The target is NGG1p interacting factor NIF3, from an unclassified Micavibrio.

Target sequence: MQLVECYRIVTFVPNRDLEALVKAVCDSGLLDYGHYGDVLWFSSEGTGQFKPLSGANPAIGSVGQRERVAENRIEFSIVKDEAKLDELLKVVTTAHPYEEPAIHISNTRETRSAVQ

Starting nanobody, numbered sequentially along the chain: QVQLQESGGGLVQAGGSLRLSCAASGGAFSSYDMAWFRQAPGKAREFAAGITGSRGTIDYEDSVKGRFTISRDNAKNTMYLQMNSLKPEDTAVYYCAAAAVPYKRGWLREEDINYWGKGTQVTVSS

Folding the sequences together gives this model.
Amino acid sequence: MQLVECYRIVTFVPNRDLEALVKAVCDSGLLDYGHYGDVLWFSSEGTGQFKPLSGANPAIGSVGQRERVAENRIEFSIVKDEAKLDELLKVVTTAHPYEEPAIHISNTRETRSAVQ
Amino acid sequence: QVQLQESGGGLVQAGGSLRLSCAASGGAFSSYDMAWFRQAPGKAREFAAGITGSRGTIDYEDSVKGRFTISRDNAKNTMYLQMNSLKPEDTAVYYCAAAAVPYKRGWLREEDINYWGKGTQVTVSS
């Protein structure tokens, strides 16, 4: 058993945009590993929550209300390579419908079987 | 609770003008992407004009481009639609719409909308 250093990437997208984002990420070719390609996981529909803080709290000004939106979680790994991460992030931000999508990047290690 | 209230609809002769207003309350208006949709008799509700909250990016449906102007006043929590050179084909109920998540473009789909107004009737006579 080997450990491989990876970036784990997580983002959230409305169901209506899920297939387009999955296609864009897969078509990048960055999710290939050995004899397997296009490896990712996505959820059924969940709920994203946030509260806009734009217009920040003047003494009596309004603050945004808590908003809830239906979203699917998408996650996948790439090798720990900064150039590939930069390329992948451009693909995600370009294909994602949001102006500023949440994209979480974690350093991870993944197991691999030793293959001849 | 976010509430959207349209005003300014009415009857006008072809070639005339109307200005629609949408007053918003109960939310962070400046953060919303805002749009006007319209529903002509017997047809689906369709996008007419949109303006993003953060960058003010504007998009128009092709049949209104050059005749309609969308704008927003964040200090007054109000969006406007100036409609010039009106045609009988512009007859519809006009809806104010808001998306809570900022999208890249002013063009919004009905499914992107989190809050709707009740609509205001615009009738353009020959």

All structures and outcomes here are computed predictions, not measurements.

## Step 1: Lys104Tyr

Problem: Binder Lys104, in the CDR3 loop, hydrogen-bonds to the backbone of target Thr93, Thr94 and His96. It also lies against target Tyr98 and makes a main-chain hydrogen bond with Pro97. How does Lys104Tyr fare?

Solution: It ranks far worse, with no reliable placement on the target. Lysine's slender chain and charged tip probably suit the backbone oxygens at this helix end better than a bulky ring does. The starting design remains the template, meaning the best design so far.

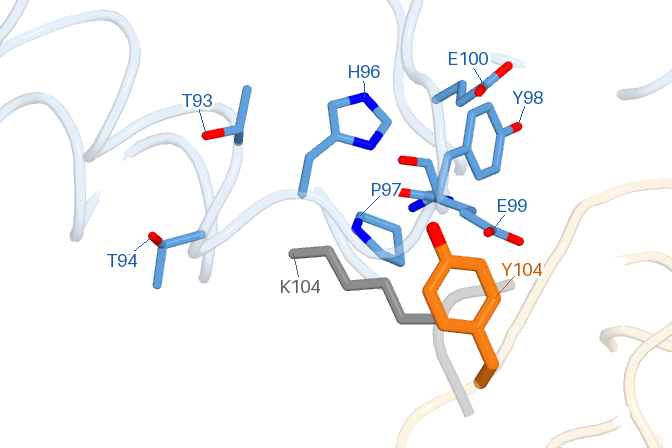
Lys104Tyr is overlaid on the template's pose near target Thr93, Thr94 and His96, with the old side chain gray, the new one orange and target residues blue. Dashes in these pictures mark polar contacts in a single prediction; a bond that most other predictions lack is treated as absent in the text.

## Step 2: Ala28Tyr/Ala100Lys/Tyr115Val

Problem: Binder Ala28, in CDR1, grazes target Pro52 and Gly64. In CDR3, Ala100 and Tyr115 rest against target Glu67, and Tyr115 hydrogen-bonds to target Gln65 and Glu67. What follows from enlarging both alanines and shrinking the tyrosine?

Solution: Predicted binding is greatly reduced, and no dependable complex emerges. Crowding or the loss of Tyr115's hydrogen bonds could be responsible, but the three effects cannot be separated.

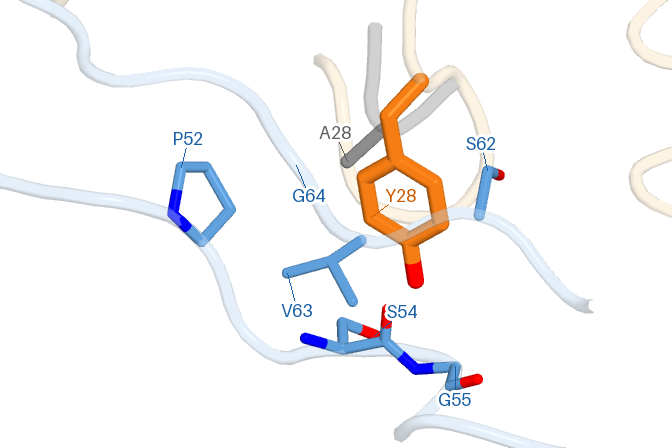
Ala28Tyr is overlaid on the template's pose near target Pro52 and Gly64.

## Step 3: Ala100Pro/Lys104Trp/Tyr115Lys

Problem: Binder Ala100 and Tyr115 meet target Glu67, while binder Lys104 bonds to the target's helix end. How do proline at 100, tryptophan at 104 and lysine at 115 compare?

Solution: The variant is a much poorer predicted binder, with an uncertain position. Tryptophan cannot reproduce lysine's charged tip and proline may distort the loop, though no replacement is tested alone.

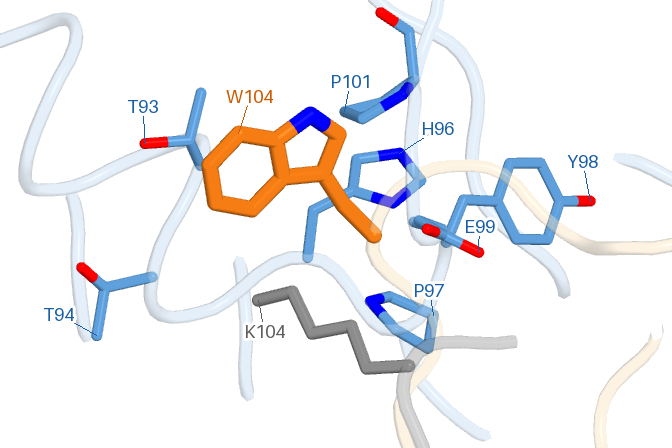
Lys104Trp is overlaid on the template's pose beside target Thr93, Thr94 and His96.

## Step 4: Ser31Ile

Problem: Binder Ser31, in CDR1, sits against target Pro52. What does the larger, nonpolar side chain of Ser31Ile do?

Solution: Predicted binding is essentially unchanged, so the template keeps serine. Ile31 still touches target Pro52, while binder Val2 loses contact with target Gln65. The extra nonpolar surface apparently finds little to bury.

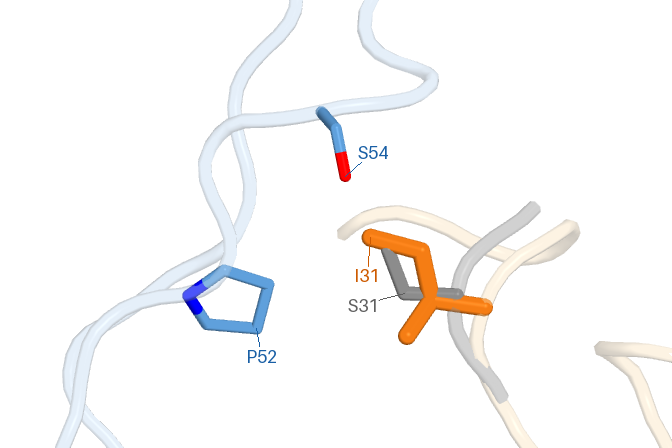
Ser31Ile is shown with target Pro52 and Ser54.

## Step 5: Ser54Gly/Lys104Tyr/Tyr115Phe

Problem: All three binder residues make hydrogen bonds: Ser54, in CDR2, to target Glu99, Lys104 to the target backbone, and Tyr115 to target Gln65 and Glu67. What happens when they are replaced together?

Solution: Predicted binding is far weaker, and the nanobody cannot be placed with confidence. Lys104Tyr could account for this, given step 1, so the effect of removing the two hydroxyls remains unknown.

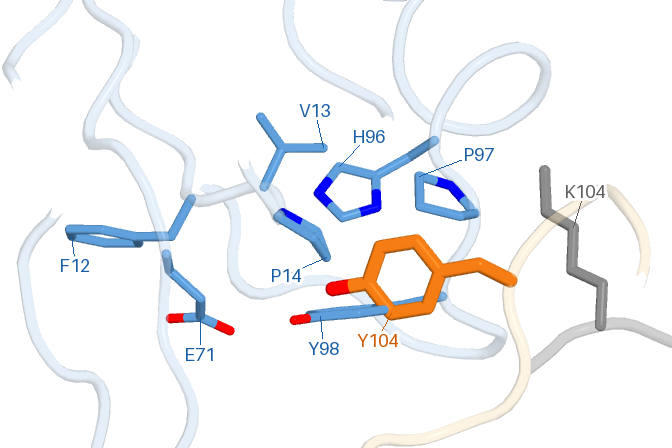
Lys104Tyr is overlaid on the template's pose near target Pro14, His96, Pro97 and Tyr98.

## Step 6: Ala28Asp/Ser54Ile/Arg109Tyr

Problem: Binder Ala28 hardly reaches the target, and binder Ser54 hydrogen-bonds to target Glu99. Arg109, in CDR3, forms a salt bridge with target Asp17 but lies against the similarly charged target Arg16. How does this set of replacements rank?

Solution: It ranks better and becomes the template. Asp28 lightly brushes the target loop around Gly55 and Ile60, Ile54 rests on target Glu99, and Tyr109 lies against target Arg16. Binder Tyr32 and Ala100 gain contacts with target Pro52 and Phe50, respectively.

Hydrogen bonds to target Gln65 and Arg16 are lost, however, and binder Arg105 now approaches that arginine. Closer packing and a neutral residue at 109 may outweigh these costs, but no single replacement can take the credit.

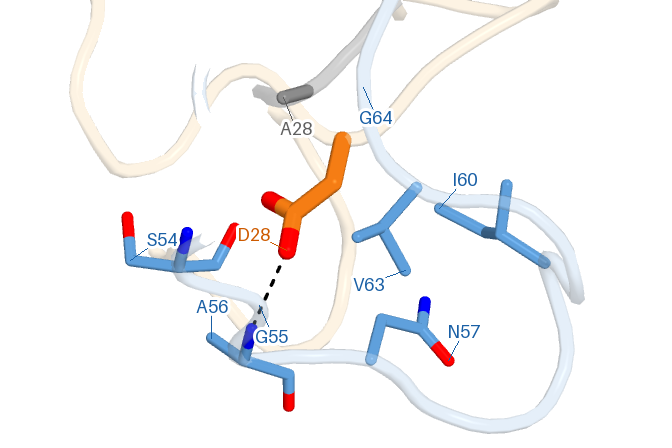
Ala28Asp is shown with target Ser54, Gly55, Ala56, Asn57 and Ile60.

## Step 7: Glu111Trp

Problem: In the new template, binder Glu111 in CDR3 forms a salt bridge with target Arg16. What does Glu111Trp do by putting an aromatic ring there?

Solution: The modelled interface deteriorates sharply. Trp111 touches target Arg16 but cannot pair with its charge. Salt bridges from binder Asp112 to target Arg16 and from binder Arg105 to target Asp17 also disappear, suggesting that Glu111 helps organize a wider charged network.

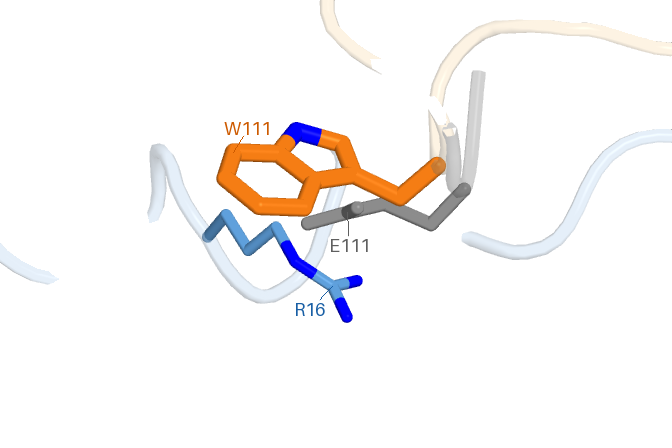
Glu111Trp is shown beside target Arg16.

## Step 8: Arg105Ser/Tyr109Asn/Tyr115Asp

Problem: Binder Arg105 pairs with target Asp17, close to Arg16. Binder Tyr109 leans on target Arg16, and binder Tyr115 touches and hydrogen-bonds to target Glu67. How do three smaller polar residues fare?

Solution: The design ranks far worse. Ser105 makes no lasting contact, Asn109 still touches target Arg16, and Asp115 puts a negative charge beside target Glu67. The lost salt bridge and the new repulsion are both plausible causes.

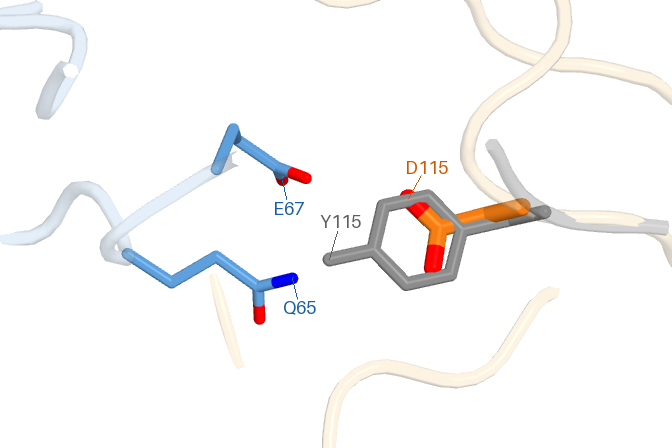
Tyr115Asp is shown with target Gln65 and Glu67.

## Step 9: Asp112Glu

Problem: Binder Asp112, in CDR3, forms a salt bridge with target Arg16. Asp112Glu keeps the charge and lengthens the side chain by one carbon. What is the effect?

Solution: Predicted binding is improved, and Glu112 joins the template. Surprisingly, the salt bridge is gone, and Glu112 sits near the negatively charged target Asp17. Binder Arg105 is no longer close to target Arg16, which may ease repulsion, but the contacts do not clearly explain the gain.

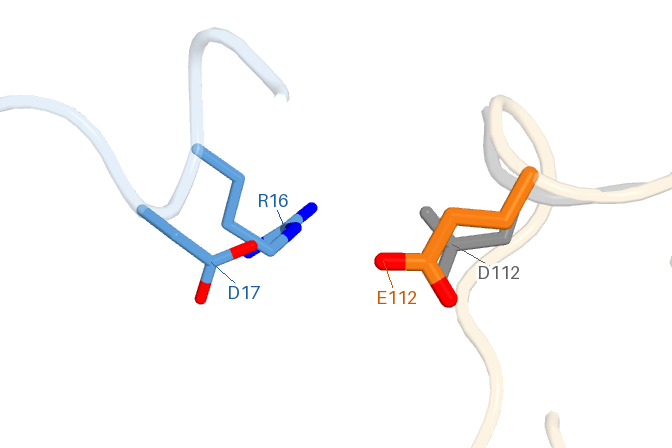
Asp112Glu is shown with target Arg16 and Asp17.

## Step 10: Gly27Asn/Lys104Tyr/Tyr115Phe

Problem: Binder Gly27, in CDR1, skims target Ile60 and Val63. Binder Lys104 still bonds to the target's helix end, and binder Tyr115 to target Glu67. How does the current template respond to these replacements?

Solution: Predicted binding is much weaker, with no trustworthy arrangement of the two chains. Lys104Tyr is again the likeliest cause, although the other replacements may contribute.

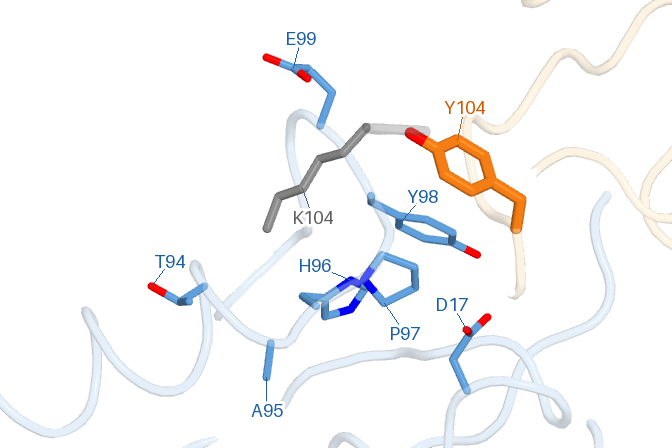
Lys104Tyr is overlaid on the template's pose near target Thr94, His96, Pro97 and Tyr98.

## Step 11: Tyr32Arg/Arg55Gly/Lys104His

Problem: Binder Tyr32, in CDR1, touches target Pro52 and hydrogen-bonds to Glu67. Arg55, in CDR2, forms a salt bridge with target Glu99, and binder Lys104 bonds to the target backbone at Thr93, Thr94, His96 and Pro97. What comes of replacing all three?

Solution: The result is a far poorer predicted binder. Arg32 forms a salt bridge with target Glu67, but Gly55 has no stable contact. His104 hydrogen-bonds along target His96 to Glu99 without reaching Thr93 or Thr94. The new bonds apparently do not make up for those lost, though the blame cannot be divided.

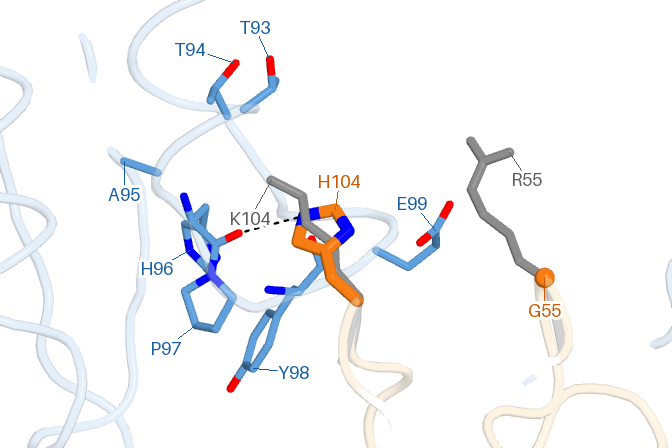
Arg55Gly/Lys104His is shown with target residues Thr93 through Glu99.

## Step 12: Tyr103Met

Problem: Binder Tyr103, in CDR3, nestles against target Pro14, Pro97 and Tyr98. How does the flexible, nonpolar side chain of Tyr103Met compare?

Solution: Predicted binding is sharply reduced, and the binding geometry becomes uncertain. Methionine lacks both the flat ring, which generally sits well against prolines, and the hydroxyl. Either loss might matter.

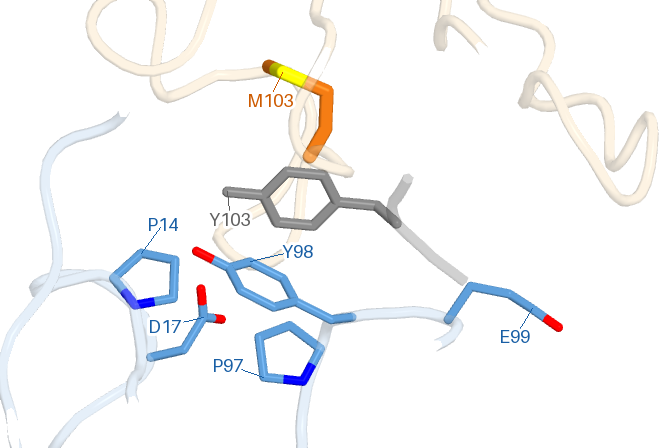
Tyr103Met is overlaid on the template's pose near target Pro14, Pro97 and Tyr98.

## Step 13: Ile54Arg/Val101Ile/Tyr103Phe

Problem: Binder Ile54 touches target Glu99. In CDR3, Val101 fits against target Phe50, Val69 and Tyr98, and Tyr103 against target Pro14, Pro97 and Tyr98. What do a new positive charge and two conservative replacements bring?

Solution: The variant ranks far worse and docks differently. Arg54 pairs with target Asp32, Ile101 touches target Glu87, and Phe103 has no consistent partner. The CDR3 replacements may spoil the original fit, or the arginine may favor another site.

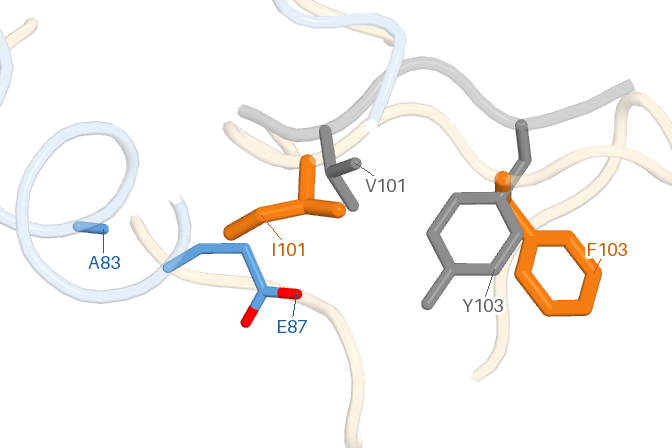
Val101Ile/Tyr103Phe is shown near target Ala83 and Glu87, with the template overlaid on the variant's pose.

## Step 14: Tyr103Phe

Problem: Tyr103Phe alone removes the binder's hydroxyl while keeping the ring that meets target Pro14, Pro97 and Tyr98. How does it rank?

Solution: It ranks far worse and yields no convincing complex, so a ring alone seems insufficient. Tyr103 hydrogen-bonds to target Arg16 in the starting design but not in this template, so its present contacts do not explain the apparent need for the hydroxyl.

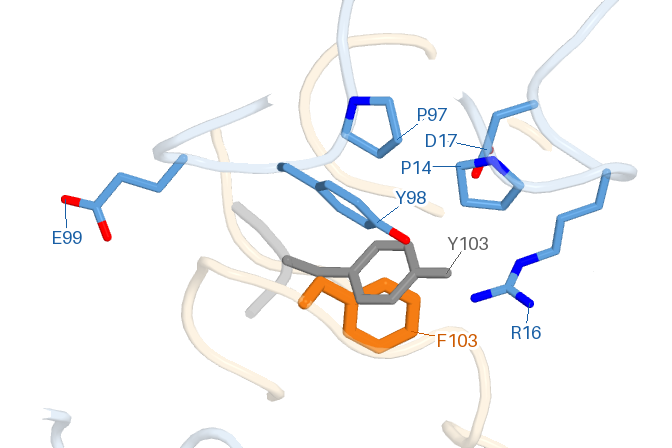
Tyr103Phe is shown with target Pro14, Arg16, Asp17, Pro97 and Tyr98.

## Step 15: Val101Leu

Problem: Binder Val101 occupies the hydrophobic patch formed by target Phe50, Val69 and Tyr98. Val101Leu adds a carbon and moves the branch point outward. What happens?

Solution: The modelled interface deteriorates greatly, and the template keeps valine. Leu101 touches the same residues, so the contacts alone give no explanation. The patch may require valine's compact shape.

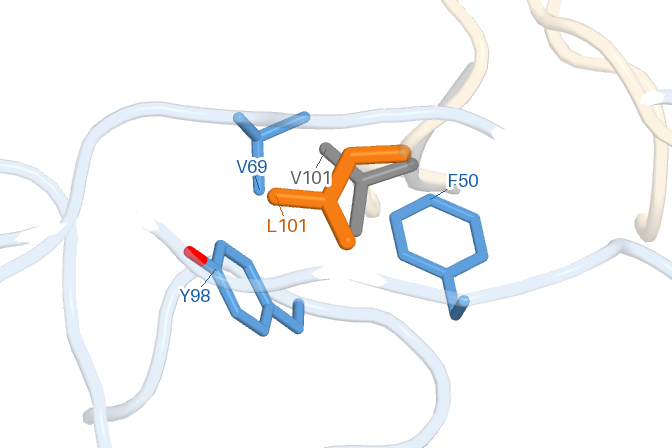
Val101Leu is shown with target Phe50, Val69 and Tyr98.

## The resulting design

The best design carries Ala28Asp/Ser54Ile/Arg109Tyr/Asp112Glu, from steps 6 and 9, and ranks far better than the start. In its confidently predicted interface, binder Asp28 hydrogen-bonds to the backbone of target Gly55 and rests against target Ile60.

Final sequence: QVQLQESGGGLVQAGGSLRLSCAASGGDFSSYDMAWFRQAPGKAREFAAGITGIRGTIDYEDSVKGRFTISRDNAKNTMYLQMNSLKPEDTAVYYCAAAAVPYKRGWLYEEEINYWGKGTQVTVSS

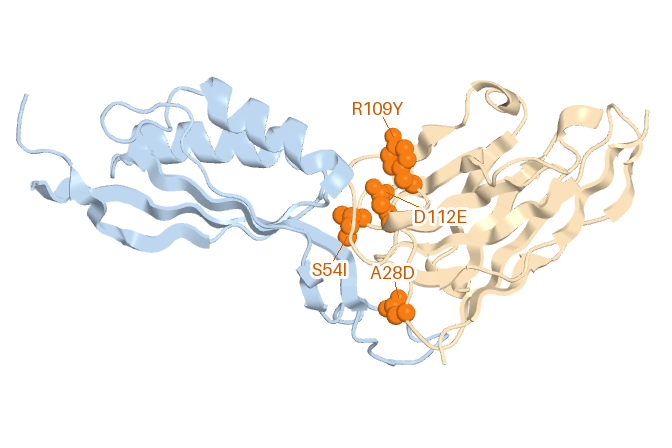
The whole complex shows the target in pale blue and the binder in pale orange, with side chains that differ from the start as orange spheres.

## What the predictions favor

The predictions favor an interface carried mainly by CDR3. Its core is a compact valine at 101 against target Phe50, Val69 and Tyr98, a tyrosine at 103 against target Pro14 and Pro97, and a lysine at 104 reaching the backbone of target Thr93, Thr94 and His96.

Around this core, the favored design pairs opposite charges: binder Glu111 with target Arg16, binder Arg105 with target Asp17, and binder Arg55 with target Glu99. Binder Tyr32 and Tyr115 hydrogen-bond to target Glu67. Of these surrounding positions, only 111 is tested alone. The binder's Asp28, Ile54 and Tyr109 are favored as a group, and glutamate outranks aspartate at 112.

The predictions argue against rings at binder position 104, tryptophan at 111 and, less certainly, an acid at 115 facing target Glu67. Even conservative replacements in the core are best avoided, since Val101Leu and Tyr103Phe each greatly weaken predicted binding.